The target is an alkylation response protein AidB-like acyl-CoA dehydrogenase from Nocardioides, possibly just one domain of it.

Target sequence: MIRSRIRDLARLRQRITDLEAEVQECRQLNLRLAEVTDLVSELLVALADTDDPRVAAAVARYRAGVSTTPQGPDAER

Starting binder: MREEVEELAEAVERLRERLSSNPSIDEETLESIERLASRLKERLEKIESILSSLYDILSPIPSFSSENKREILRIIRELMEEIES

The two are predicted to dock like this:
């Protein structure tokens, strides 16, 4: 019982340490994702503003992939 | 997502304080927090997958300004490396 308790405490400490490291990784990723998401959104608007038909086709493919979640093709915007 | 990360950080901080004052921690509470961390990581990985799909759509368009495209692809690549590391 005491031997099992010491082993359990060591495992609990390690699990909490692993959680702390994972939370810090999540924080850093979340900050960078928020910045990149804003940048990508502005880029998609700028790309849709161009007259290049390849850009229009790429935007249409992206919207088709997203529209499987919502209903209308342009209702989001 | 920002709120969920901060709530998770507070829960882990409370577990650490509890371990200091009381040597036993509720197993269900610890498992619940581990499950939340795993779900948050899965959502971040889904965002990475979406960005990777966007990268695949953008990369075969060579007539767009190559300097702008290079910068976009570089930023996306750095983001994917951060998520996977």
């Amino acid at each position: 019982m005491i031997r099992s308790r010491i082993r359990d405490l060591a495992r609990l400490r390690q699990r909490i340490t692993d959680l702390e490291a994972e939370v810090q990784e999540c924080r850093q990723l979340n900050l960078r994702l928020a910045e990149v998401t804003d940048l990508v959104s502005e880029l998609l608007v700028a790309l849709a503003d161009t007259d290049d038909p390849r850009v229009a086709a790429a935007v249409a493919r992206y919207r088709a992939g997203v529209s499987t979640t919502p209903q209308g093709p342009d209702a989001e915007r | 997502m920002r709120e969920e990360v901060e709530e998770l950080a507070e829960a882990v901080e409370r577990l650490r304080e509890r371990l200091s004052s009381n040597p036993s921690i509720d197993e269900e509470t610890l498992e619940s927090i581990e499950r939340l961390a795993s779900r948050l990581k899965e959502r971040l990985e889904k965002i990475e997958s979406i960005l990777s799909s966007l990268y695949d759509i953008l990369s075969p368009i060579p007539s767009f300004s190559s300097e702008n495209k290079r910068e976009i692809l570089r930023i996306i690549r750095e983001l994917m490396e951060e998520i996977e590391s």

All structures here are computed rather than measured, as is every verdict on whether a mutation helps, harms or maintains binding.

The first trial mutates E27M in the binder's second helix, and predicted binding is reduced. Glutamate forms a salt bridge with target R15, which neutral methionine cannot do. The variant has no reliable pose, so the lost charge pair is only a likely cause.

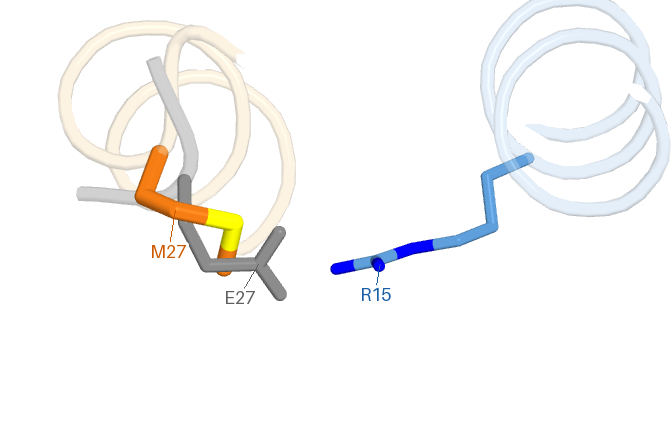
E27M overlaid on the earlier pose near target R15, with the old side chain gray, the new one orange and target residues blue. Dashes in these pictures mark polar contacts in a single prediction; the discussion ignores those that don't recur across predictions.

Trial 2 combines V12F, E27M and I83V, and scores below the starting design. Binder V12, in the first helix, rests against target L19 and E20, where phenylalanine may be too bulky, while I83 only grazes target L33. No clear pose emerges, and E27M is already unfavorable alone.

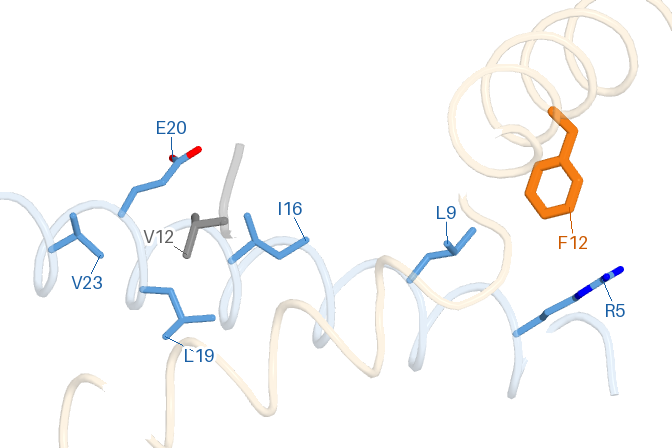
V12F overlaid on the earlier pose, near target I16, L19, E20 and V23.

E27A, in trial 3, is predicted to weaken binding, leaving the pose uncertain. Both a long and a short neutral replacement now cost something, suggesting that the charge facing target R15 matters in this design.

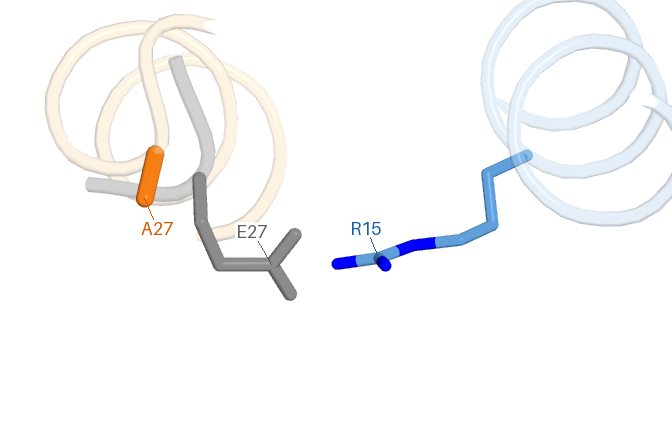
E27A overlaid on the earlier pose, beside target R15.

Trial 4 introduces L54R, F64V and I75K, which together underperform in silico. Binder L54 lies against target V40 and Y62, and loop residue F64 against target L47 and V55; I75 has no consistent contact. Charging one hydrophobic contact and shrinking another could both hurt, but no dependable pose is available to check.

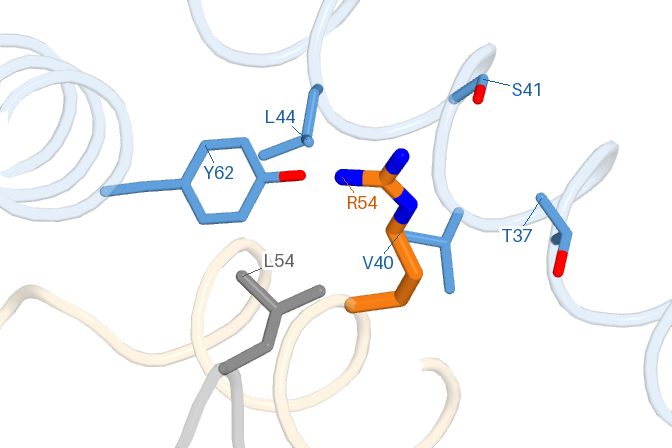
L54R overlaid on the earlier pose, near target V40, L44 and Y62.

With K41S in trial 5, predicted binding is reduced. This second-helix lysine only brushes target E22, and the variant's placement is unresolved. The contacts explain little, though attraction to the nearby acid may be lost.

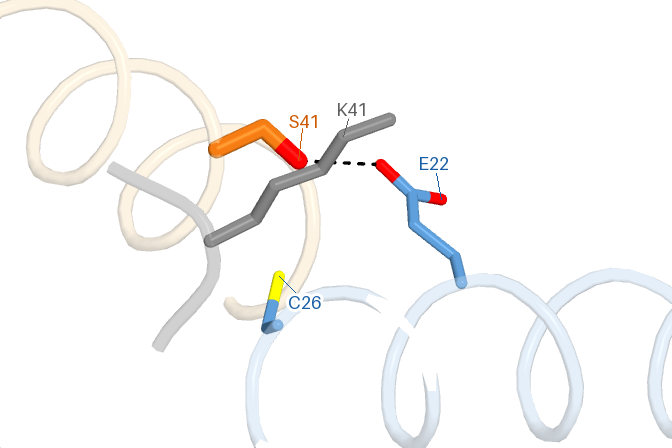
K41S with target E22 and C26.

Trial 6 makes V12I, I47F and S63K, a set predicted to destabilize the complex. The original side chains touch target L19 and E20, pack against target L33, and hydrogen-bond to target D52, respectively. All three replacements are larger, so crowding is possible, but no trustworthy pose supports this.

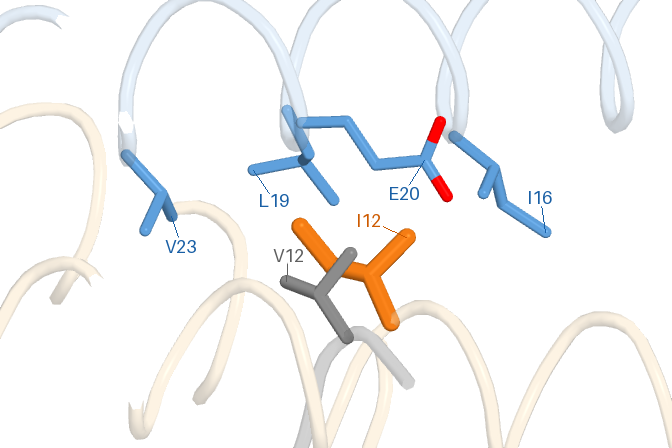
V12I overlaid on the earlier pose, near target L19, E20 and V23.

In trial 7, I33A is predicted to strengthen binding and becomes the running best. Isoleucine in the second helix packs against target L19, whereas alanine hardly reaches it. The binder shifts, and its K41 now lies against target E22. Removing bulk may let the helices settle into a better fit.

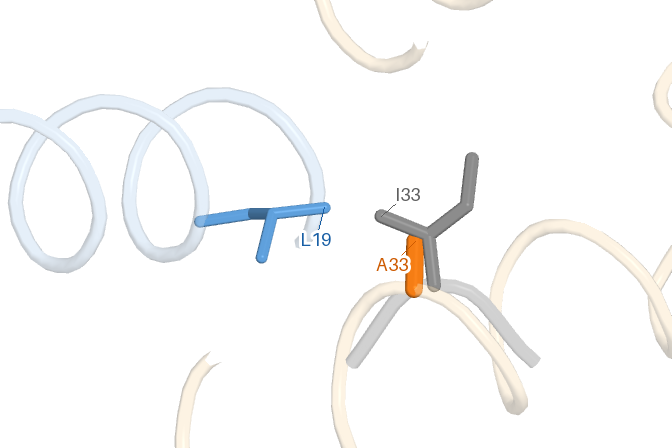
I33A beside target L19, with the old binder overlaid on the new pose.

Trial 8 adds R16E, E27N and Y55L, and scores far below the running best, with no reliable pose. Binder R16 packs against target I16, hydrogen-bonds to target T17 and pairs with target E20, so reversing its charge probably brings repulsion. E27N also removes the charge facing target R15, while Y55 has no regular contact to lose.

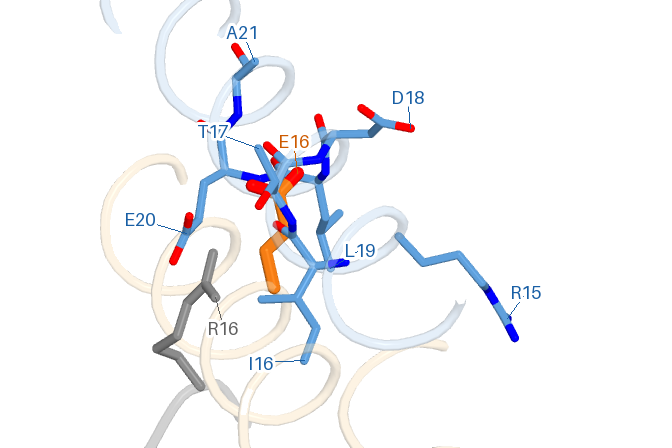
R16E overlaid on the earlier pose, near target I16, T17 and E20.

L40K, K41L and K69G make up trial 9, and predicted binding is sharply reduced. In the running best, K41 forms a salt bridge with target E25, and third-helix K69 with target D52; L40 skims target C26. Losing both bridges is a plausible cause, and glycine may loosen the helix, but the pose is undetermined.

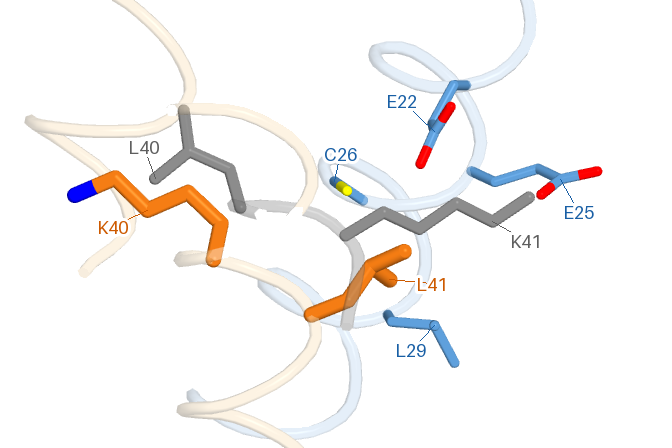
K41L and L40K with target E22, E25, C26 and L29.

Trial 10, E34I, underperforms the running best in silico and yields no clear pose. This second-helix glutamate pairs with target R15 and lies against target L19. Isoleucine could preserve the nonpolar contact but not the salt bridge, which again suggests a preference for acid here.

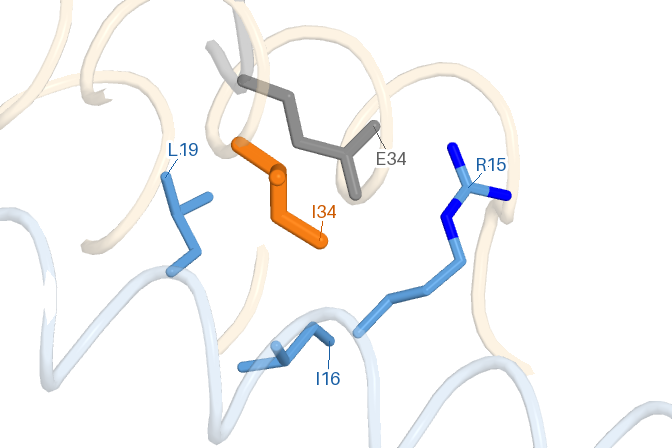
E34I overlaid on the earlier pose, near target R15, I16 and L19.

The mutations of trial 11, E6K, L58I and I76T, are predicted to weaken binding. Binder E6 pairs with target R27, which lysine would probably repel. L58 contacts target L47, and I76 has no stable partner. With the pose unsettled, no single mutation can be blamed.

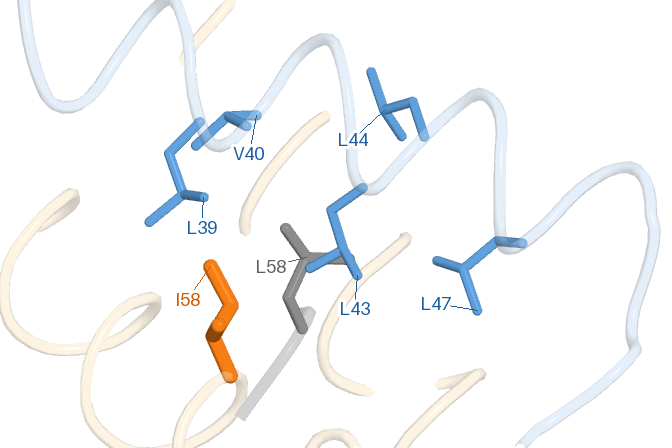
L58I among target V40, L43, L44 and L47.

Trial 12 brings I25V, L44K and S65A, and predicted binding is greatly improved, making this the running best. Binder L44, in the second helix, packs against target C26, L29, N30 and L33. Lysine keeps the C26 contact and adds a salt bridge with target E25, a role suited to its hydrocarbon stem and charged tip. In the loops, V25 touches target D8 and L9 as well as isoleucine's partner L12, and A65 finds target L47, where serine had no lasting contact.

The pose shifts too: binder E3 gains a hydrogen bond to target N30, while binder E27 loses its bridge to target R15, so that pair appears dispensable in this arrangement. The gain belongs to the three mutations jointly.

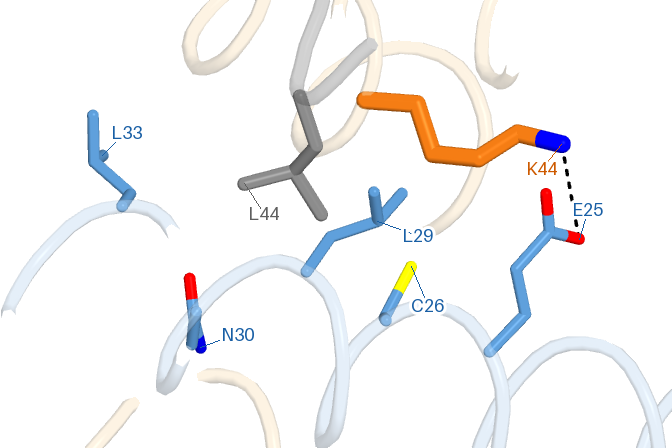
L44K with target E25, C26, L29, N30 and L33.

In trial 13, A9W, P23F and P62Q are predicted to destabilize the complex substantially. Tryptophan turns a faint first-helix contact into packing against target E20, V23 and Q24, but binder V12 and R16 lose their packing on target L19 and I16. F23, like the proline, is marginal at target L9, and Q62 gives up proline's packing on target D52 and R54. Added bulk or looser loops may outweigh the new contacts.

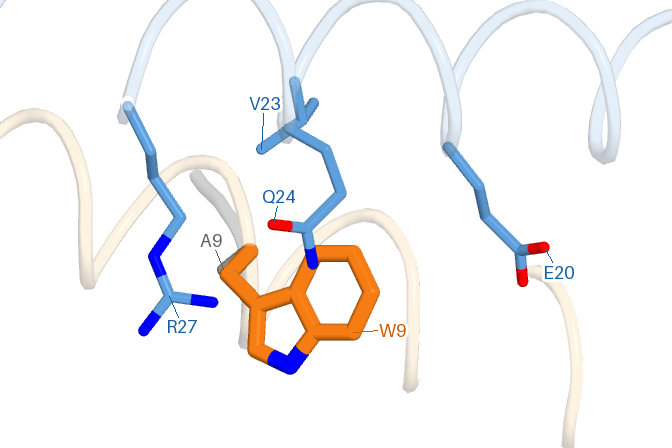
A9W with target E20, V23, Q24 and R27.

L19F alone, in trial 14, scores far below the running best. Phenylalanine in the first helix touches the same target residues as leucine: L9, L12, R13 and I16. However, the binder moves, its V25 leaves target D8 and L9, and its E3 parts from target N30. The ring seems too large to fit without disturbing its neighbors.

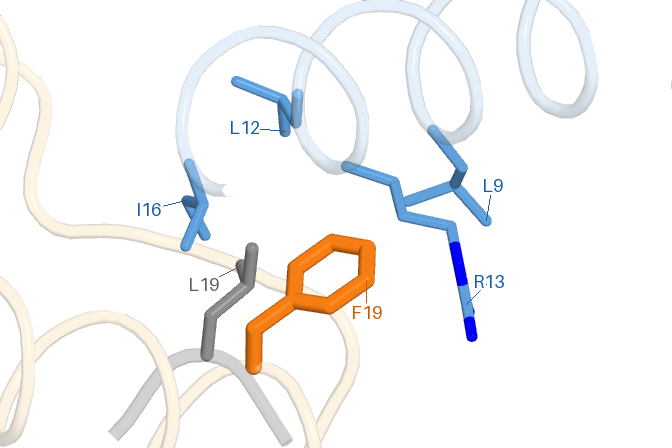
L19F with target L9, L12, R13 and I16.

Trial 15 combines L19F with I57M and P60D, and predicted binding is again greatly reduced. The pose shifts, with the same losses at binder V25 and E3. Methionine also abandons isoleucine's packing against target A58, R61 and Y62, and aspartate drops proline's light contact with target R54. L19F could account for the result alone.

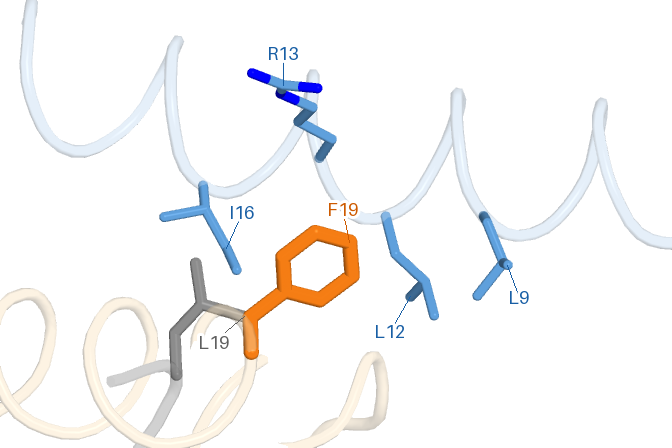
L19F near target L9, L12, R13 and I16, with the old binder overlaid on the new pose.

With V25I, R43D and E71K in trial 16, predicted binding is essentially unchanged, and the running best stays. Isoleucine retains target D8 and L9 but not L12, and binder position 71 makes no regular contact either way. Binder positions 43 and 3 both lose hydrogen bonds to target N30. Unless effects cancel, neither those bonds nor valine at 25 is crucial.

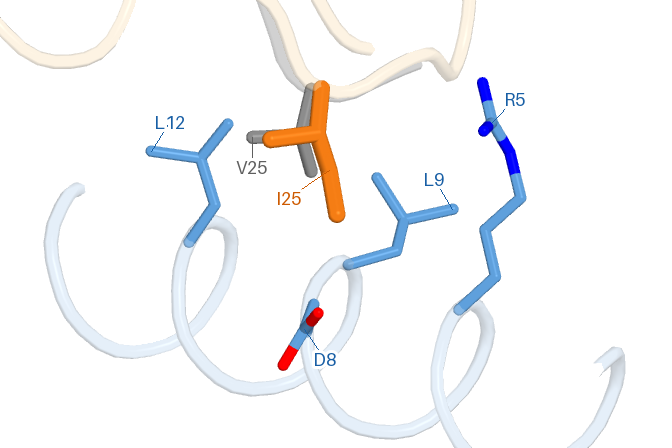
V25I with target R5, D8, L9 and L12.

The best design overall comes from trial 12. It carries I25V, I33A, L44K and S65A, and far outperforms the start in silico, with a confidently modelled interface.

Final binder: MREEVEELAEAVERLRERLSSNPSVDEETLESAERLASRLKERKEKIESILSSLYDILSPIPSFASENKREILRIIRELMEEIES

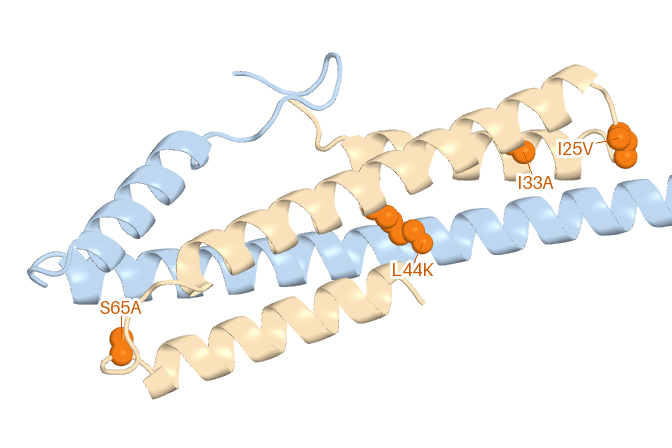
The final complex, with the target pale blue, the binder pale orange and side chains that differ from the start as orange spheres.

The predictions favor a binder that covers the target's nonpolar helical surface with modestly sized side chains. Binder V12, L15, L19 and V25 meet the stretch from target L9 to L19, with leucine preferred to phenylalanine at binder position 19 and alanine to isoleucine at 33. Farther along, binder I47, L54, I57 and L58 cover target L33, V40 and Y62, while third-helix I72, I75 and I76 meet target V36, L39 and L43, though none of these is tested alone.

Complementary charges flank this packing. An acid at binder position 34 suits target R15, as does one at 27 in the starting pose, and lysine is preferred to serine at 41 in that design. Grouped mutations are also consistent with keeping binder E6 opposite target R27, R16 opposite target E20, and K44 opposite target E25. The predictions disfavor neutralizing or reversing these charges and adding aromatic bulk along the first helix, even when it creates new contacts.